# Minibinder variants against QnrB4

The target was the pentapeptide repeat domain of QnrB4 from Escherichia coli.

Target sequence: TFFNCDFSGADLSGTEFIGCQFYDRESQKGCNFSRANLKDAIFKSCDLSMADFRNINALGIEIRHCRAQGSDFRGASFMN

Starting binder sequence: GSSDKYRRIIIEVEADGIDFVIDVLENLETGKVLMKFRAGDKPYVDFDISLEEALELVSELMSEGVKRGDDEAFLEIIAKAQQ

Computed backbone of the complex, before any changes:
């Protein structure tokens, strides 16, 4: 469980998140991944609602069976 | 290995009760890109477009469509890409 986590700018390349809850229903806030390196990262069966994914490195990212209500991917880079 | 010849982005998310699938496959030897998109129970839409166009579409779908959770937003984005 990762309520209110701040991963902004983090190097999370190749990381696998399986069954993780990144959304806090009480505060209605998602985790902050802005500007993180998520190259080849994998999210499976996670709640990514309200998460900030702005300006991430998303090359090769895999997101499967996740909830993403209200998540923000503006500026995400899916290419080199 | 196959990862040396291909690069793939796959995004399968649910927002506001609607399932979305975005699948971009690039052949690194030829530069050929196949992009597939599906919203809800509708059939997949295939795109034969450049990598740059595919990645812009992915960004728009994720930043506009997923955030709104609205079929109409996705349809507008898809229609513009198919011009």
């Amino acid at each position: 469980t990762f309520f209110n986590c701040d991963f902004s700018g983090a190097d999370l390349s190749g990381t696998e998140f399986i069954g993780c809850q990144f959304y806090d229903r009480e505060s209605q806030k998602g985790c902050n991944f802005s500007r993180a390196n998520l190259k080849d990262a994998i999210f499976k069966s996670c709640d990514l609602s309200m998460a900030d994914f702005r300006n991430i490195n998303a090359l090769g990212i895999e997101i499967r069976h996740c909830r993403a209500q209200g998540s923000d991917f503006r500026g995400a880079s899916f290419m080199n | 290995g196959s990862s040396d010849k291909y690069r793939r982005i796959i995004i399968e998310v649910e927002a506001d009760g609607i399932d979305f699938v975005i699948d971009v496959l690039e052949n690194l030897e030829t530069g050929k890109v196949l992009m597939k998109f599906r919203a809800g129970d509708k059939p997949y839409v295939d795109f034969d477009i450049s990598l740059e166009e595919a990645l812009e579409l992915v960004s728009e779908l994720m930043s506009e469509g997923v955030k709104r959770g609205d079929d109409e937003a996705f349809l507008e984005i898809i229609a513009k890409a198919q011009q």

All structures and binding outcomes here were predicted computationally, and none was measured in an experiment.

## Variant 1: E12H, E14N

E to H at position 12 with E to N at position 14 was predicted to be unfavorable. Both positions, on the binder's first strand, kept their backbone hydrogen bonds to the target. The glutamates, however, had formed salt bridges with target R64 and R67, and removing both negative charges probably explained the decline.

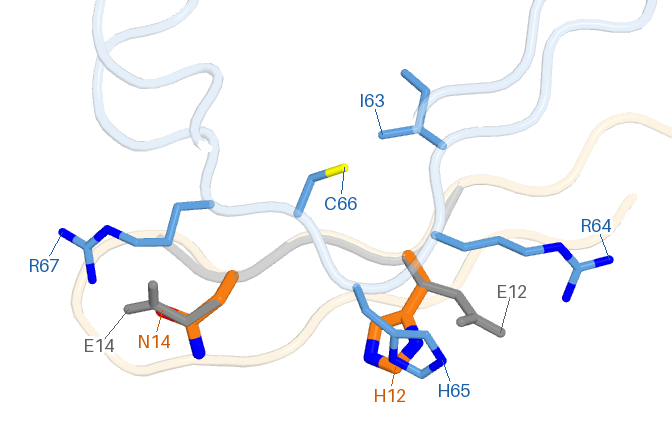
E to H at position 12 and E to N at position 14 near target R64, H65 and R67, with old side chains gray, new ones orange and target residues blue. Dashes in these pictures mark polar contacts in a single prediction; the text follows the consensus of the predictions, so the two can differ.

## Variant 2: R7Y, M62F, S63E

With R to Y at position 7, M to F at position 62 and S to E at position 63, predicted binding went down. The original residues had touched target L59, F73 and R74, respectively. The variant could not be placed reliably on the target, so its contacts offered no explanation.

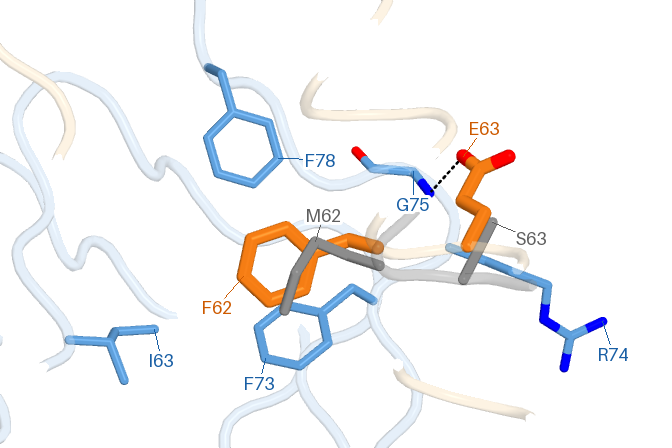
M to F at position 62 and S to E at position 63, with target F73 and R74.

## Variant 3: I10K, L55I

I to K at position 10 and L to I at position 55 gave about the same predicted binding as the best design so far. Binder K10 lost target E62 and put a positive charge beside target R64, whose salt bridge to binder E12 disappeared. Binder I55 kept target M79 but lost F78. These losses carried no evident cost.

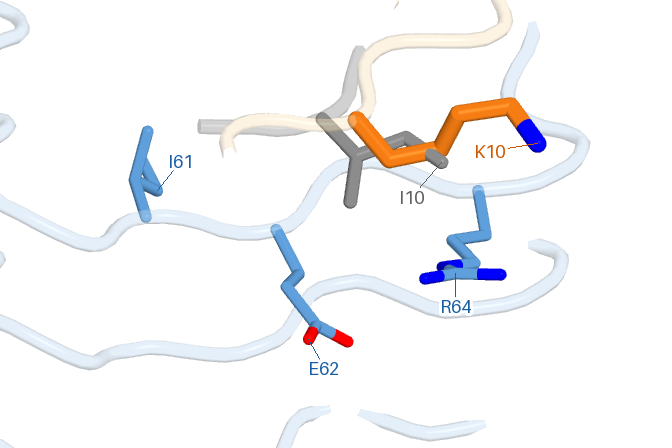
I to K at position 10, with target I61, E62 and R64.

## Variant 4: I9T, V58A, S59E

I to T at position 9, V to A at position 58 and S to E at position 59 left the modelled complex about as stable as before. Binder T9 and A58, both smaller, gave up packing against target F78. Binder E59 reached that ring and hydrogen-bonded to the backbone of target G75, possibly compensating.

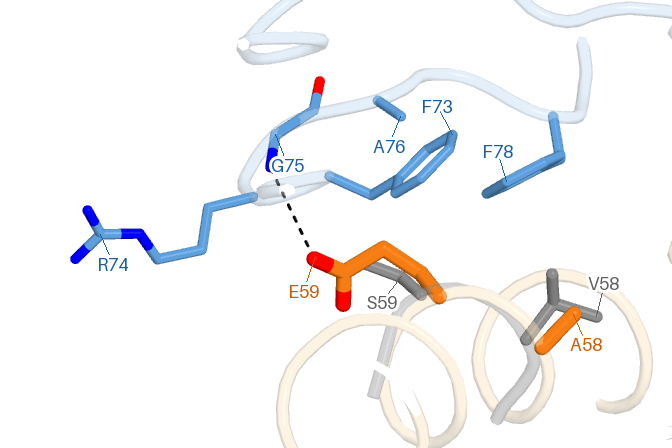
S to E at position 59 and V to A at position 58, with target G75 and F78.

## Variant 5: R7M, S63E

R to M at position 7 with S to E at position 63 was computed to be unfavorable. Binder M7 still lay against target L59, and binder E63 against target R74, though without forming a salt bridge. Binder E12 lost a side-chain hydrogen bond to target H65, but the contacts did not clearly explain the result.

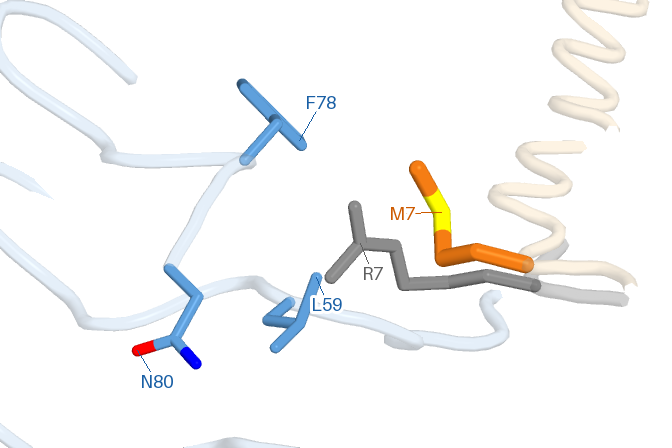
R to M at position 7, with target L59, F78 and N80.

## Variant 6: R8V, M62F

When R to V at position 8 and M to F at position 62 were applied, predicted binding fell. Binder V8 removed a positive charge near target R64, and binder F62 reached target F78 as well as F73. Indirect effects may have outweighed these gains: binder R7 now approached target R64, which lost its salt bridge to binder E12.

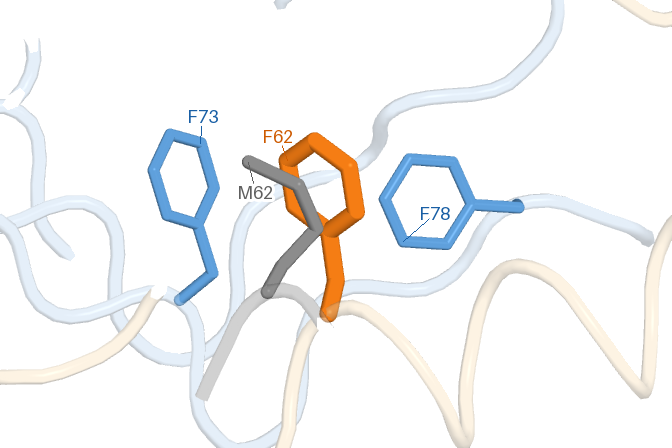
M to F at position 62, with target F73 and F78.

## Variant 7: I10R, M62V

I to R at position 10 and M to V at position 62 made a slight predicted regression from the best design so far. Binder R10 lost its packing against target E62 and brought a like charge near target R64. Binder V62 still touched target F73. Either repulsion or the shorter helix side chain could have been responsible.

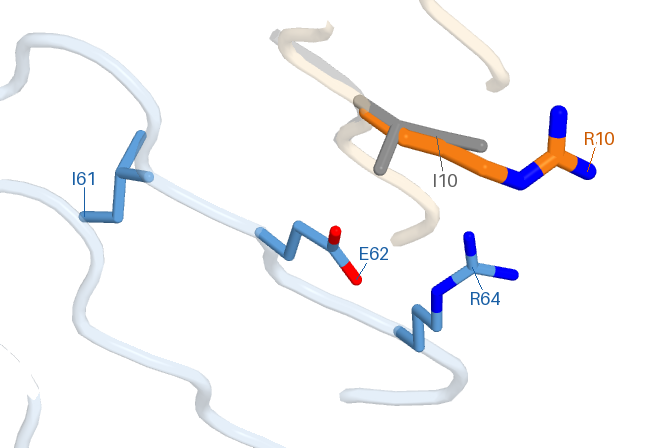
I to R at position 10, with target I61, E62 and R64.

## Variant 8: E12F, M62I

E to F at position 12 and M to I at position 62 destabilized the modelled complex. Binder F12 kept the backbone pairing and rested against target H65, but its ring could form neither the hydrogen bond to that histidine nor the salt bridge with target R64. Binder I62 retained target F73, so the lost polar contacts seemed the likelier cause.

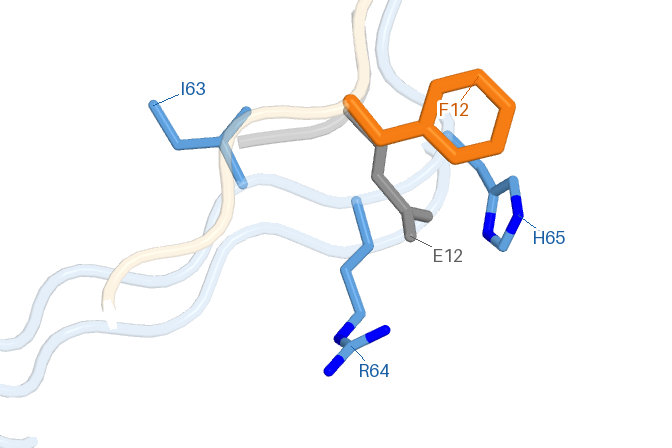
E to F at position 12, with target I63, R64 and H65.

## Variant 9: R7L, R8L, A15G

R to L at positions 7 and 8, with A to G at position 15, was unfavorable in the prediction. Neither leucine held a lasting target contact, so position 7 lost target L59, while binder E12 lost its salt bridge to target R64. Position 15 hardly met the target before or after, but a flexible glycine may have loosened the strand.

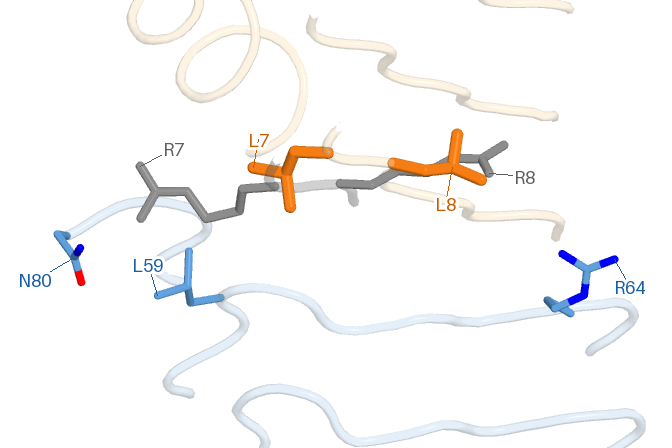
R to L at positions 7 and 8, with target L59, R64 and N80.

## Variant 10: M62Y, S63M

With M to Y at position 62 and S to M at position 63, computed binding went down. Both positions kept their partners, while binder Y62 added a hydrogen bond to target S71 and binder M63 reached target F73. The extra bulk may have disturbed the fit elsewhere, since binder E12 lost target R64 and binder V66 lost target A68.

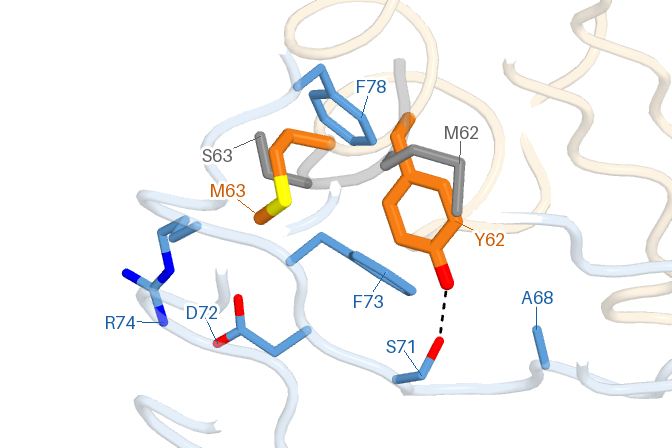
M to Y at position 62 and S to M at position 63, with target S71, F73 and R74.

## Variant 11: F47Y, R68P

F to Y at position 47 and R to P at position 68 brought essentially no predicted change from the best design so far. Neither original residue had a persistent target contact. Binder Y47 made none either, while binder P68 met target Q69. As in variant 3, the salt bridge to target R64 disappeared without a clear penalty.

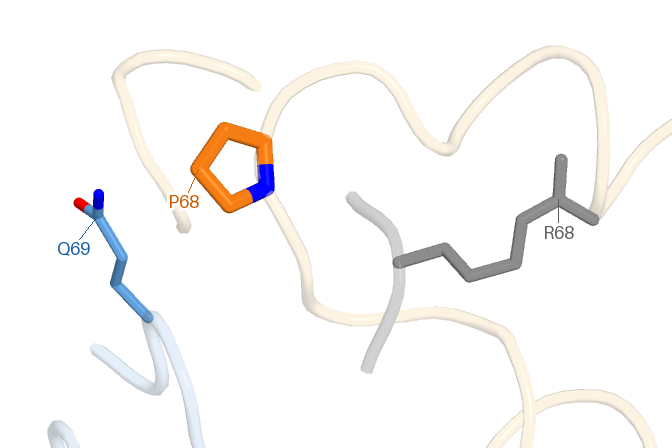
R to P at position 68 near target Q69, with the old binder overlaid on the new pose.

## Variant 12: R7W, I9N, D16S

R to W at position 7, I to N at position 9 and D to S at position 16 destabilized the predicted complex. The binder shifted, and its S16 hydrogen-bonded to target R67 and Q69. However, binder W7 lost target L59, and binder N9 and I11 both lost target F78. Giving up that hydrophobic packing plausibly outweighed the new polar contacts.

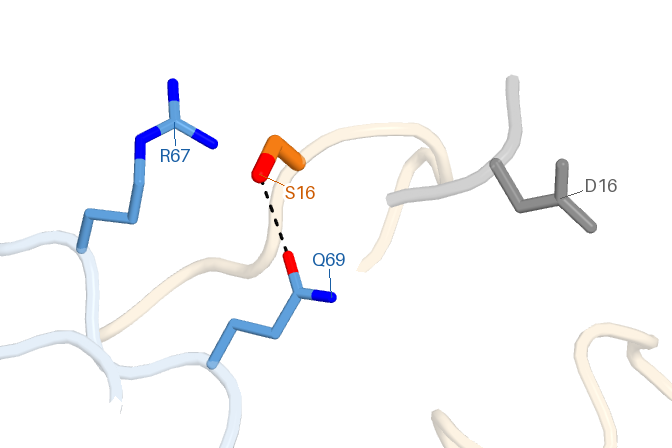
D to S at position 16 near target R67 and Q69, with the old binder overlaid on the new pose.

## Variant 13: L51A, L55Q, S59E

L to A at position 51, L to Q at position 55 and S to E at position 59 were predicted to be strongly favorable. In the binder's first helix, Q55 kept leucine's packing against target F78 and M79 and added hydrogen bonds to the backbone of target A76, F78 and M79. Binder E59 bonded to the backbone of target G75 and lay against R74, while binder A51 only grazed target M79.

Satisfying the target loop's free backbone groups, which leucine cannot do, probably drove the gain. Binder E59 had brought no net benefit in variant 4, but no mutation was tested alone. All three were carried forward in the new best design so far.

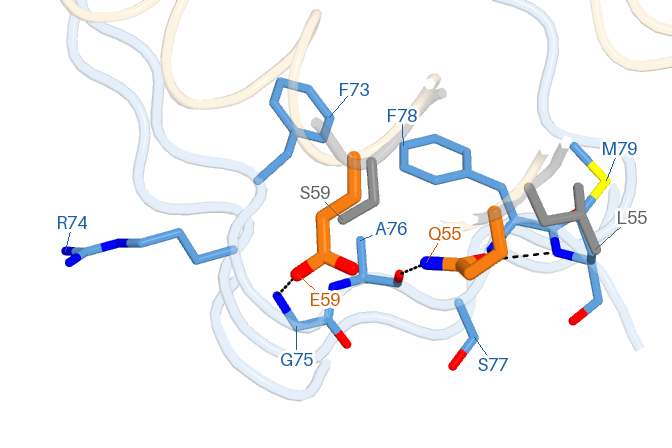
L to Q at position 55 and S to E at position 59, with target G75, A76, F78 and M79.

## Variant 14: E12Y, L28T, Q55I

When E to Y at position 12, L to T at position 28 and Q to I at position 55 were applied, predicted binding dropped. Binder Y12 exchanged the salt bridge with target R64 for packing against H65. Binder I55 kept target M79 but had no amide to bond with the loop backbone. Both polar losses probably mattered more than position 28, which lost only a faint contact with target N80.

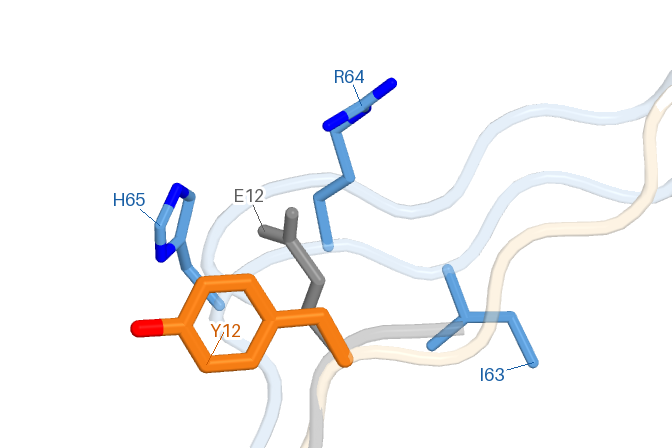
E to Y at position 12, with target I63, R64 and H65.

## Variant 15: V24M, D71E

V to M at position 24 and D to E at position 71 made a predicted improvement on the best design so far. Binder M24 touched target M79, as valine had, and binder V33 and A51 now packed there too, suggesting a snugger hydrophobic pocket. Binder position 71 had no lasting target contact in either form. Both mutations were kept.

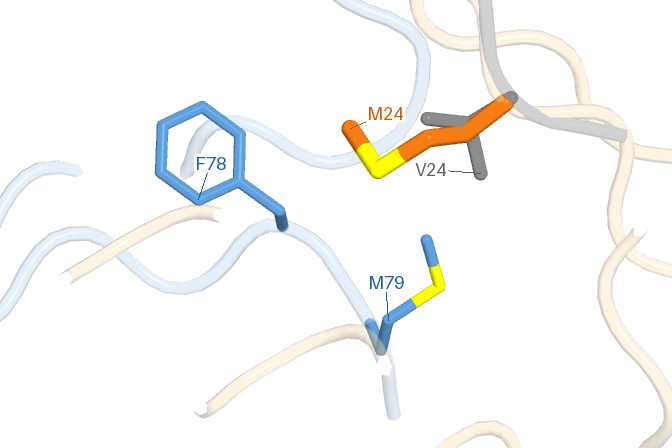
V to M at position 24, with target F78 and M79.

## Variant 16: R7Q, I9V

R to Q at position 7 and I to V at position 9 stabilized the modelled complex. Binder Q7 stayed against target L59 and G60 and added a hydrogen bond to target N80, which binder E26 now also bonded. Binder V9 lost target G60 but kept F78. The polar network around target N80 was a plausible source of the gain, and both mutations were carried forward.

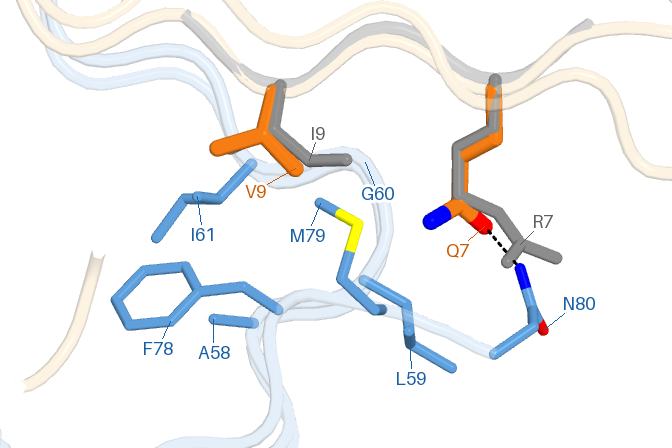
I to V at position 9 and R to Q at position 7, with target L59, G60, F78 and N80.

## Variant 17: I10M, V13K

I to M at position 10 with V to K at position 13 was predicted to be strongly unfavorable. Binder V13 had nestled against target C66 and A68, whereas lysine found no stable partner. The binder shifted: its position 10 paired with target I63, H65 and C66 instead of I61 and I63, its Q7 lost target N80, and its V9 lost target F78. The strand may have slipped to avoid burying lysine's charge.

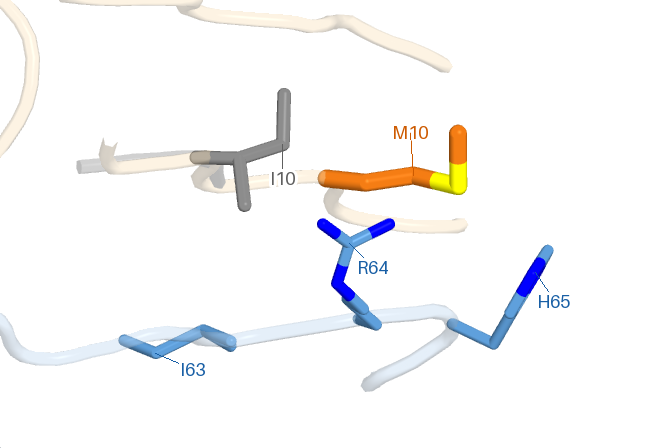
I to M at position 10 near target I63, R64 and H65, with the old binder overlaid on the new pose.

## The final design

Variant 16 was the best overall, with far better predicted binding than the start. It combined the mutations of variants 13, 15 and 16.

Final binder sequence: GSSDKYQRVIIEVEADGIDFVIDMLENLETGKVLMKFRAGDKPYVDFDISAEEAQELVEELMSEGVKRGDEEAFLEIIAKAQQ

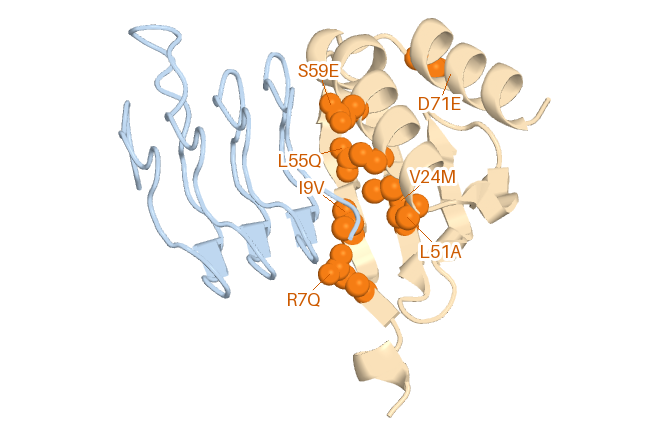
The final complex, with the target pale blue, the binder pale orange and side chains that differ from the start as orange spheres.

## What the predictions favored for this target

The predictions favored a binder strand paired with the target backbone through positions 10, 12 and 14. Its E12 and E14 complemented target R64 and R67, although the R64 salt bridge was sometimes dispensable. Hydrophobic binder residues at 9 and 11 covered target F78, and valine at 13 fitted against target C66 and A68.

Along the target's terminal loop, they favored hydrogen-bonding side chains: binder Q55 and E59 for the backbone, and binder Q7 and E26 for target N80. Nonpolar binder residues M24, V33, A51 and A54 surrounded target M79, and binder M62 met target F73.

Disfavored variants carried lysine at binder position 13, a ring at 12, a hydrophobic or aromatic residue at 7, or a replacement for binder M62 or S63. Each of these mutations came with others, so the case for avoiding any one of them remained an inference.